# Reading a nanobody interface with YdfG

The target is YdfG, an NADP-dependent 3-hydroxy acid dehydrogenase, and the binder is a nanobody. All structures and binding outcomes here are predictions from modeled interfaces, not measurements.

Target sequence: MTSTTTPPQTSTETSTDTSATGRTGLGTVLITGGSSGLGAATVQAVLAAGGTPLVLDLARPSADLPEGAYAEVDLSDPRAAEQAVRDVVEANGGRLDGVLTAAGIDFPAPLDGIDGPSWEKIVMVNLFGTAAVARAALPYLKASHGRIVTVASTLGIKAVGDATAYCASKFGVVGFTRSLAAETAGQIGVTLLIPGGMHTHFFDDRDAQYKPGADAVLNRPEDTAAAVVFALSQPAGCEVRELVVASSVETSWP

Starting nanobody: QVQLAETGGGLVQPGGARTLSCAASESISSMEAMGWYRQAPGKPRELVAEIESDGRTKYGDSLKGRFTISRDNAANTVNLQMNNLAPEDTALYYCNALRHIAMEMFSYWGQGTQVTVSS

A model of the two together, with the target as the first chain:
């Protein structure tokens, strides 16, 4: 009979709850690659939204983070990555609400111009590192009904030369993420992020004037990070499945 | 790092044709996109044509189908064929390349080649 009552307490709270954000409480968010690029921008976006970022990276983040919120780890070592996830989460209260797997590397070369271990390391960091972090985070995310955002690339949808390992790894992240979403449906949120190129390019203002689109072909990491926070902040039962974030003048996307 | 060199500019009569060529110091097959832009005096730089790694092309709105972009993998060049040139096509034409390395996109520009349509 309560369902026939016009203002159920939860539905009429929109006006009174407008003083409270519908996305407050990002909670604890683990970010791989959090010391540079998209990862670093997402650390800042999580802080600005009142969340608690935890960082896994080989390099120390520049952000002023509490002791224990950073762990140095090589994501090409899947067992070390899994253990680093568990350790950093347990050191910070044992709860994990979000994950962004933004770590990635590349060494451009034709296939016959890159040595095997270097080729393999790209796949280990980009794909195996993503899977290892997701695997170790999964029990925590299930417990919190949390969310994970994986990072592919436009080079996970289309390919270029001199990028066989990178493309293989990013095509692999697309497949991995879609499979994870299917098997965890209703338990956690899973978002595939497909960014176009992101770069803060040093540029003279006069050059920007000549072709504003030339520098704006690339997204700023902060714009992509805002989309990540949006995906991590969706209410229960609502899930951003796939998110393409690219410059508005980039028409190379299908 | 990537160097782009434009050739083929110069003076042309109205109604004439020109082919611009852009030679790259790295394999053009490694670029996510390459293209041509132009800038007339006192105007902003505008897209002329772009070709993507998969061969898809895009043209600026003002070109009315007169220009064609193509790749020549053997020569490692990206070419712009311009037909039925008019005085409003007078501009400095620049080659651009976009190279995706990890999660970063690098943009490279040539020095430009002048096309002048007389009259």
């Amino acid at each position: 009979m309560t369902s026939t009552t016009t203002p159920p307490q939860t539905s009429t709270e929109t006006s009174t709850d407008t003083s409270a954000t519908g996305r407050t409480g990002l909670g604890t968010v683990l970010i791989t690659g959090g010391s540079s690029g998209l990862g670093a921008a997402t650390v800042q976006a999580v802080l600005a939204a009142g969340g608690t970022p935890l960082v896994l990276d080989l390099a120390r983040p520049s952000a002023d983070l509490p002791e224990g919120a950073y762990a140095e780890v090589d994501l090409s070592d899947p067992r070390a990555a899994e253990q680093a996830v568990r350790d950093v989460v347990e050191a910070n209260g044992g709860r994990l609400d979000g994950v962004l797997t933004a770590a990635g590397i590349d060494f451009p070369a034709p296939l016959d111009g890159i040595d095997g271990p270097s080729w393999e390391k790209i796949v280990m960091v980009n794909l195996f590192g993503t899977a290892a972090v997701a695997r170790a985070a999964l029990p925590y995310l299930k417990a919190s009904h949390g969310r994970i955002v994986t990072v592919a690339s436009t080079l996970g949808i289309k390919a270029v030369g001199d990028a066989t390992a990178y493309c293989a790894s990013k095509f692999g992240v697309v497949g991995f993420t879609r499979s994870l979403a299917a098997e965890t449906a209703g338990q956690i949120g899973v978002t595939l992020l497909i960014p176009g190129g992101m770069h803060t390019h040093f540029f003279d203002d006069r050059d920007a004037q000549y072709k504003p689109g030339a520098d704006a072909v690339l997204n700023r990491p902060e714009d992509t990070a805002a989309a990540v926070v949006f995906a991590l902040s969706q209410p229960a039962g609502c899930e951003v499945r796939e998110l393409v974030v690219a410059s508005s003048v980039e028409t190379s996307w299908p | 790092q990537v160097q782009l060199a434009e050739t083929g500019g110069g003076l042309v009569q109205p109604g004439g044709a020109r082919t611009l060529s852009c030679a790259a110091s790295e394999s053009i097959s490694s670029m996510e996109a390459m293209g041509w832009y132009r800038q007339a005096p006192g105007k902003p730089r505008e897209l002329v044509a772009e070709i993507e790694s998969d061969g898809r092309t895009k043209y600026g709105d003002s070109l009315k189908g007169r220009f064609t972009i193509s790749r020549d993998n053997a020569a490692n060049t990206v070419n712009l064929q311009m037909n039925n040139l008019a005085p409003e096509d007078t501009a400095l034409y620049y080659c651009n390349a976009l190279r995706h390395i990890a999660m970063e996109m690098f943009s490279y520009w040539g020095q430009g080649t002048q096309v002048t349509v007389s009259s």

Numbering runs sequentially along each chain, not by an antibody scheme.

The starting design sits mainly against target loops. In its first binding loop, CDR1, Ser29 hydrogen-bonds backbone to backbone with target Gly161, and Ser30 rests against target Asp162. Glu32 and, in CDR2, Glu52 form salt bridges with target Lys158. CDR3 reaches target Pro108, Leu155, Tyr166 and Met198.

Each round makes replacements in the current lead, initially this starting design.

## Round 1: isoleucine 101 to valine, glutamate 104 to aspartate, phenylalanine 106 to leucine

How do smaller CDR3 side chains fare?

Prediction: The variant binds more weakly. Ile101 normally lies against target Pro108, while the other two positions contribute little contact. Valine may reach less well, but no reliable pose emerges to test that.

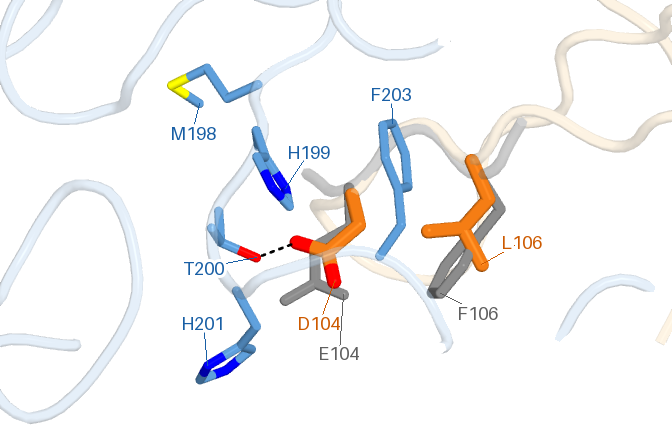
Glutamate 104 to aspartate and phenylalanine 106 to leucine near target Met198 and His201, with old side chains gray, new ones orange and target residues blue. The close-ups each come from a single predicted structure, whose polar contacts are dashed; the text counts only contacts that most of the models share.

## Round 2: serine 30 to histidine, glutamate 32 to arginine, alanine 102 to methionine

What follows from a charge reversal and added bulk?

Prediction: The combination is damaging, and its placement is uncertain. Arginine cannot reproduce Glu32's salt bridge and might repel target Lys158.

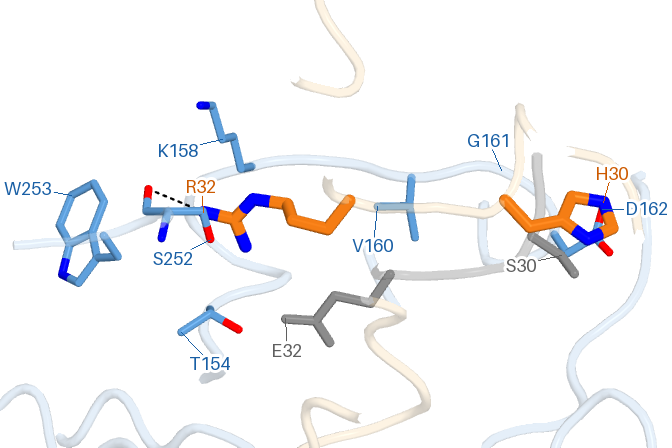
Glutamate 32 to arginine and serine 30 to histidine, with target Lys158 and Asp162.

## Round 3: serine 29 to proline, serine 53 to asparagine, glutamate 104 to aspartate

What happens with one replacement in each loop?

Prediction: Binding weakens, with no dependable pose. Ser53 and Glu104 only graze the target. Proline lacks a backbone NH and restricts the loop, possibly disturbing position 29's bond to target Gly161.

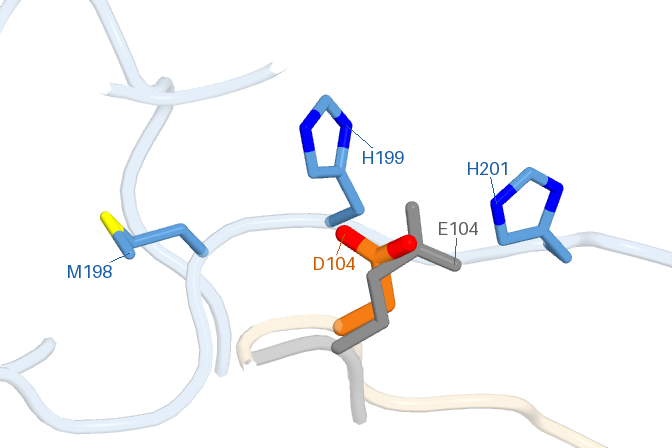
Glutamate 104 to aspartate, with target Met198, His199 and His201.

## Round 4: serine 30 to leucine, alanine 102 to glycine, methionine 103 to phenylalanine

How does redistributing side-chain bulk affect the design?

Prediction: This set is damaging and leaves the pose unresolved. Met103 nestles against target Leu38, Val151 and Met198, where a rigid ring may fit poorly. Glycine could also loosen the backbone that bonds to target Asp106 and Tyr166.

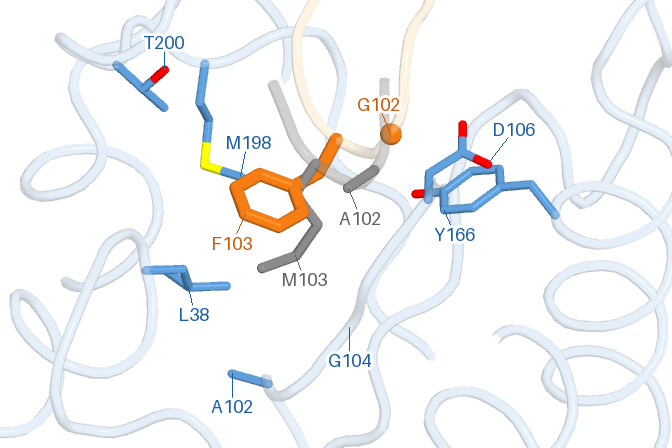
Methionine 103 to phenylalanine and alanine 102 to glycine, with target Tyr166 and Met198.

## Round 5: serine 29 to alanine, glutamate 32 to arginine, phenylalanine 106 to leucine

How does Arg32 fare in different company?

Prediction: The variant binds more weakly and has no trustworthy placement. Losing the salt bridge to target Lys158 is again a plausible cause, though the accompanying replacements may matter.

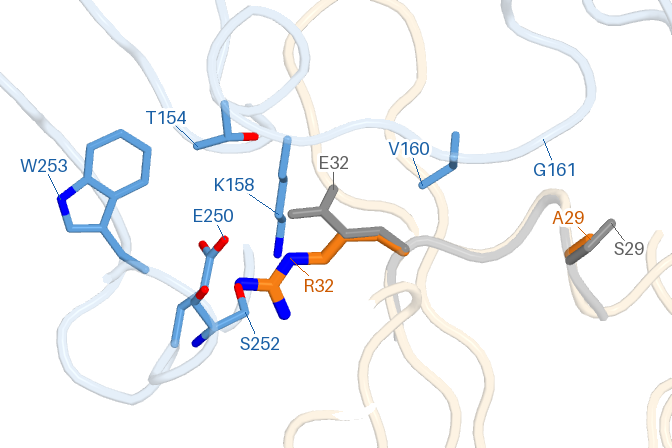
Glutamate 32 to arginine and serine 29 to alanine, overlaid on the earlier design's pose near target Lys158 and Gly161.

## Round 6: serine 30 to histidine, arginine 56 to serine

What does this pair of polar replacements do?

Prediction: It is damaging, with no clear pose. Serine removes a positive charge near target Lys158, but probably cannot reach Arg56's hydrogen-bond partner, the target Ser252 backbone. Histidine might also crowd target Asp162.

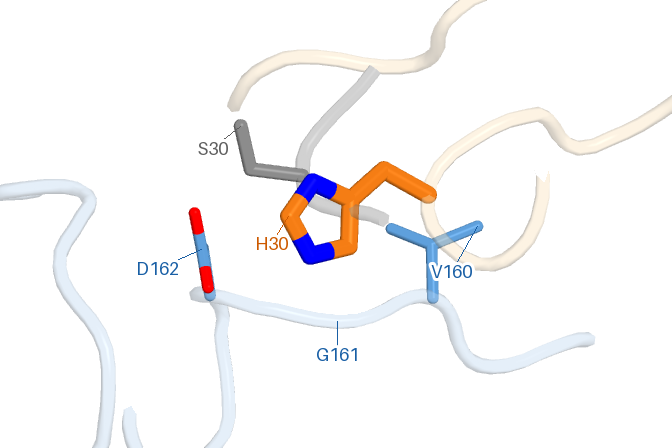
Serine 30 to histidine, with target Val160, Gly161 and Asp162.

## Round 7: arginine 56 to glutamine, histidine 100 to isoleucine, alanine 102 to arginine

What comes of moving a positive charge from CDR2 to CDR3?

Prediction: Weaker binding is expected. The original residues contact target Ser252, Leu155 and Asp106, respectively, but without a credible new pose the cause remains open.

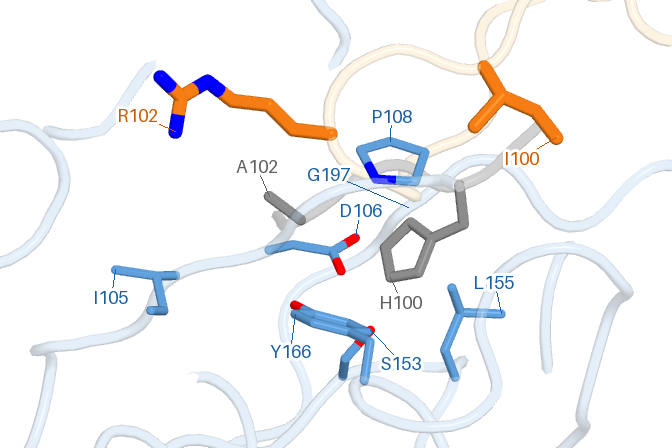
Alanine 102 to arginine and histidine 100 to isoleucine, with target Asp106 and Leu155.

## Round 8: glutamate 32 to tyrosine, glutamate 52 to aspartate, alanine 102 to phenylalanine

How do two aromatic rings and a shorter acid fare?

Prediction: The variant binds more tightly and becomes the current lead. Tyr32 gives up a salt bridge but ends a like-charge pairing with target Glu250, hydrogen-bonding to it instead. It also packs against target Thr154, Leu155, Lys158 and Ser252.

Asp52 retains the bridge to target Lys158 while releasing Ser252. Phe102 adds packing against target Gly104, Ile105, Asp106 and Tyr166. The pose shifts and some other contacts disappear, so broader aromatic packing is a likely explanation, though no replacement is isolated.

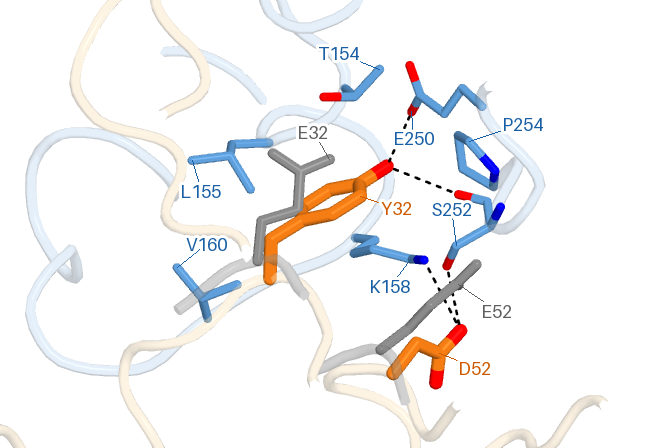
Glutamate 32 to tyrosine and glutamate 52 to aspartate, with target Leu155, Lys158 and Glu250.

## Round 9: serine 53 to methionine, histidine 100 to leucine, methionine 103 to asparagine

What happens when polar and hydrophobic positions trade character?

Prediction: Binding is much tighter, making this the current lead. Met53 exchanges a hydrogen bond to the target Ala159 backbone for packing against target Lys158 and Val160. Leu100 keeps contact with target Leu155 but loses histidine's bond to target Thr154, which Tyr32 now engages.

Asn103 preserves the backbone bond to target Met198, and Asp54 takes over the Lys158 salt bridge from Asp52. Hydrophobic side chains may suit the nonpolar surfaces facing positions 53 and 100.

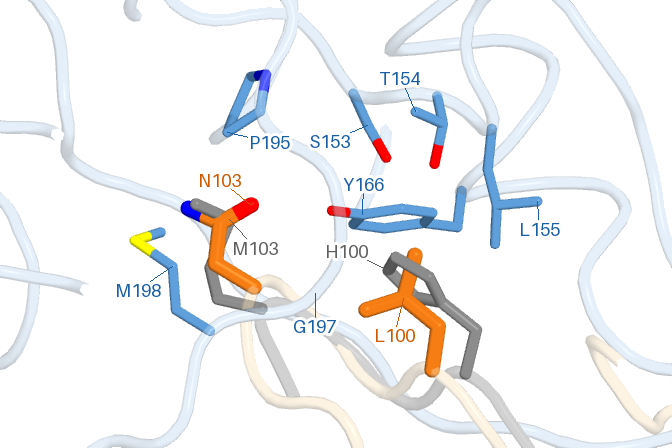
Methionine 103 to asparagine and histidine 100 to leucine, with target Leu155 and Met198.

## Round 10: serine 29 to proline, tyrosine 32 to phenylalanine, phenylalanine 102 to tyrosine

What follows from moving a hydroxyl between rings while adding proline?

Prediction: The set is severely damaging, and no reliable pose remains. Phe32 lacks the hydroxyl for bonding to target Thr154 and Glu250, while Tyr102 might crowd target Gly104. Proline, also present in round 3, is another suspect.

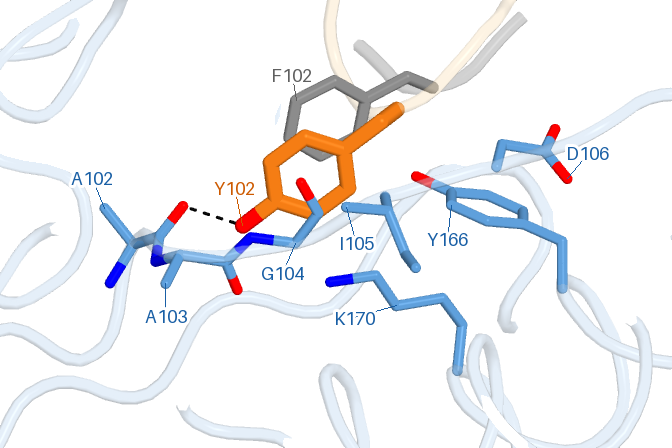
Phenylalanine 102 to tyrosine, with target Gly104, Asp106 and Tyr166.

## Round 11: aspartate 52 to glutamate, methionine 53 to serine, leucine 100 to histidine

How do three starting residues perform in this setting?

Prediction: The variant binds far more weakly. Glu52 bridges to target Lys158, and Ser53 and His100 recover their hydrogen bonds. However, the pose shifts, Asp54 loses its salt bridge, and Tyr32 stops packing against target Glu250. Asn103 is still present, which suggests it is insufficient by itself.

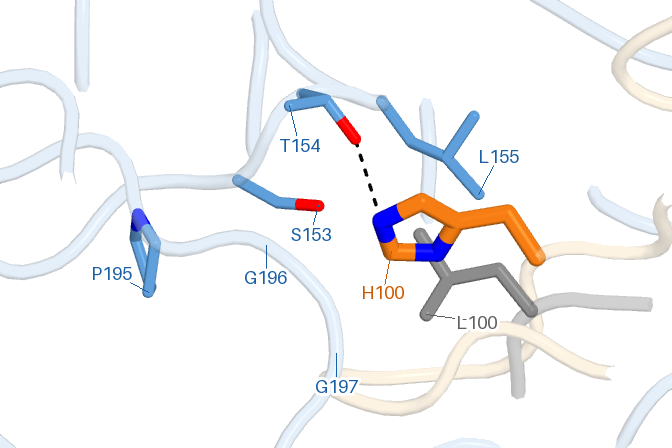
Leucine 100 to histidine, with target Thr154, Leu155 and Gly197.

## Round 12: isoleucine 28 to valine, serine 107 to tyrosine

What do replacements at two noncontacting positions do?

Prediction: They are advantageous and carry forward into the current lead. Neither new residue touches the target consistently. Arg56 gains a hydrogen bond to the target Pro254 backbone, but the contacts offer no direct explanation.

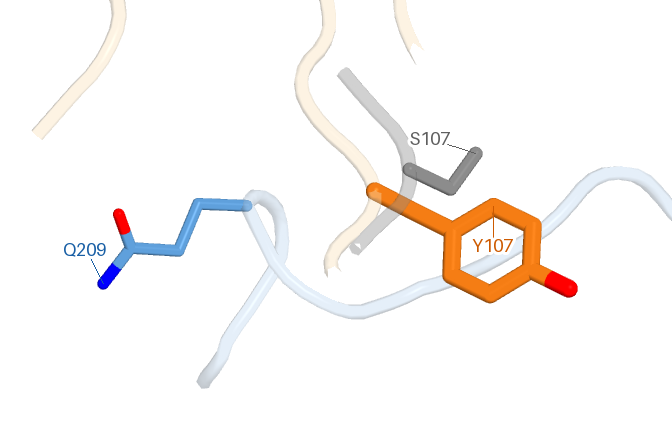
Serine 107 to tyrosine, with target Gln209.

## Round 13: methionine 105 to tyrosine, tyrosine 107 to serine

What comes of relocating a tyrosine within CDR3?

Prediction: Much weaker binding results. Tyr105 adds hydrogen bonds to target Gly197 and Glu250 and packs against target Leu218, while Ser107 touches target Tyr210. Yet Met105's backbone bond to target Met198 disappears. That bond may outweigh the additions, although removing Tyr107 could also contribute.

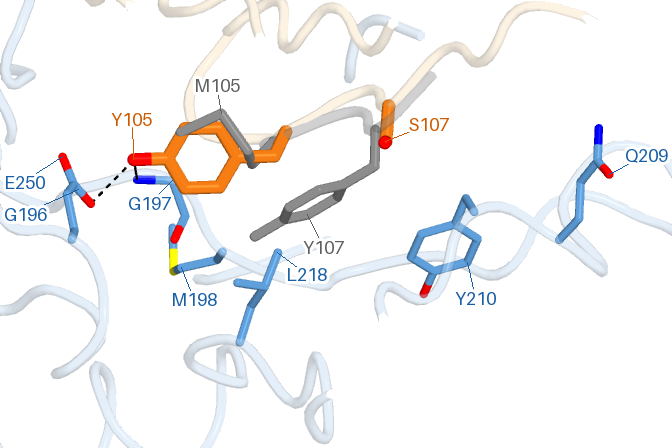
Methionine 105 to tyrosine and tyrosine 107 to serine, with target Gly197, Met198 and Tyr210.

## Round 14: serine 30 to alanine, arginine 56 to asparagine, phenylalanine 106 to proline

How does the design respond to these smaller residues?

Prediction: They are highly damaging, leaving its placement uncertain. Asparagine may fall short of Arg56's partner, target Pro254. Phe106 makes no lasting target contact, but proline could distort the neighboring backbone.

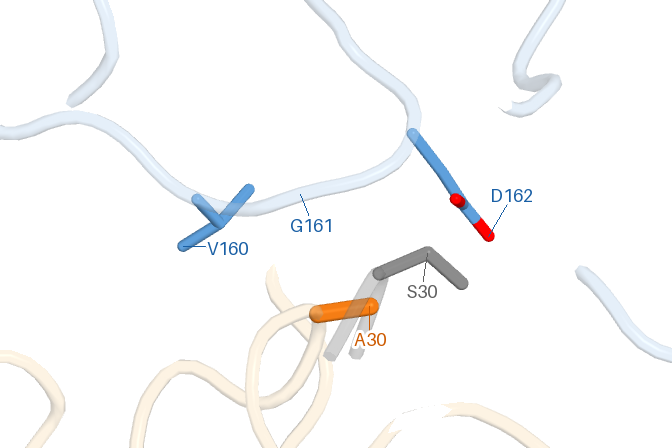
Serine 30 to alanine, with target Gly161 and Asp162.

## Round 15: tyrosine 32 to proline, leucine 100 to valine, phenylalanine 102 to serine

What is the effect of trimming three contact residues?

Prediction: The variant binds much more weakly, without a dependable pose. Smaller side chains probably forfeit packing against target Leu155, Gly104 and Tyr166.

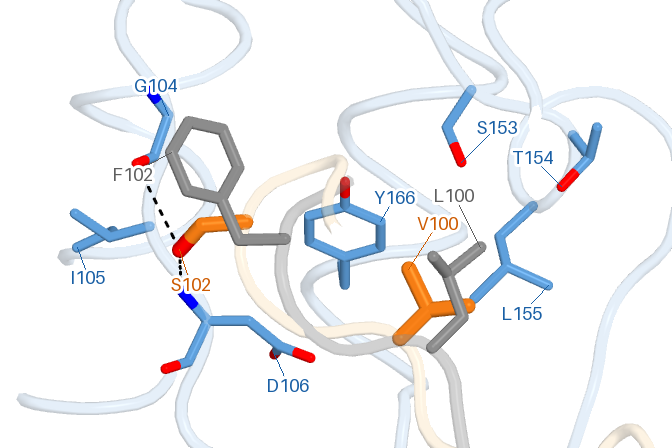
Phenylalanine 102 to serine and leucine 100 to valine, with target Leu155 and Tyr166.

## Round 16: tyrosine 32 to proline, tyrosine 107 to phenylalanine, tyrosine 108 to phenylalanine

How does replacing three tyrosines turn out?

Prediction: It is strongly damaging, and the pose is unresolved. Of the three, only Tyr32 contacts the target steadily, so losing its ring and hydroxyl is the likeliest cause.

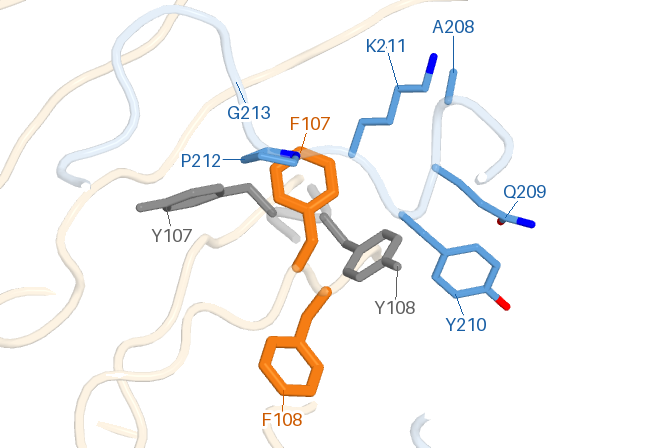
Tyrosine 107 to phenylalanine and tyrosine 108 to phenylalanine, with target Gln209, Tyr210 and Pro212.

## The resulting design

The best design comes from round 12 and retains the replacements from rounds 8 and 9. It has a confidently modeled interface and is predicted to bind far more tightly than the start.

Final nanobody: QVQLAETGGGLVQPGGARTLSCAASESVSSMYAMGWYRQAPGKPRELVAEIDMDGRTKYGDSLKGRFTISRDNAANTVNLQMNNLAPEDTALYYCNALRLIFNEMFYYWGQGTQVTVSS

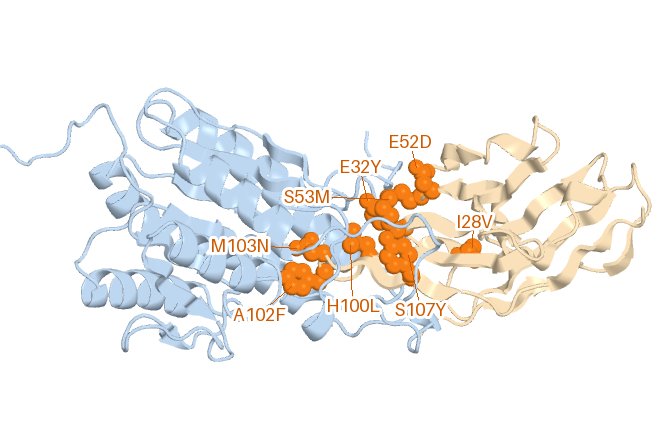
The final complex, with the target pale blue, the binder pale orange and side chains that differ from the start as orange spheres.

## What this target wants from a binder

Because replacements come in groups, individual preferences remain inferences. The predictions favor tyrosine at binder position 32, with its ring against target Leu155 and hydrogen bonds to target Thr154 and Glu250. They also favor hydrophobic packing: Met53 against target Lys158 and Val160, Leu100 against target Leu155, and Phe102 against target Gly104 and Tyr166.

The favored polar arrangement has short Asp52 beside target Ser252, Asp54 paired with target Lys158, and long Arg56 reaching the target backbone. Binder positions 29, 103 and 105 supply backbone bonds to target Gly161 and Met198. Val28 and Tyr107 are favored together for unclear reasons.

The predictions discourage combinations that put arginine at 32, introduce proline at 29, 32 or 106, shorten Arg56, or trade backbone bonding to target Met198 for extra side-chain contacts.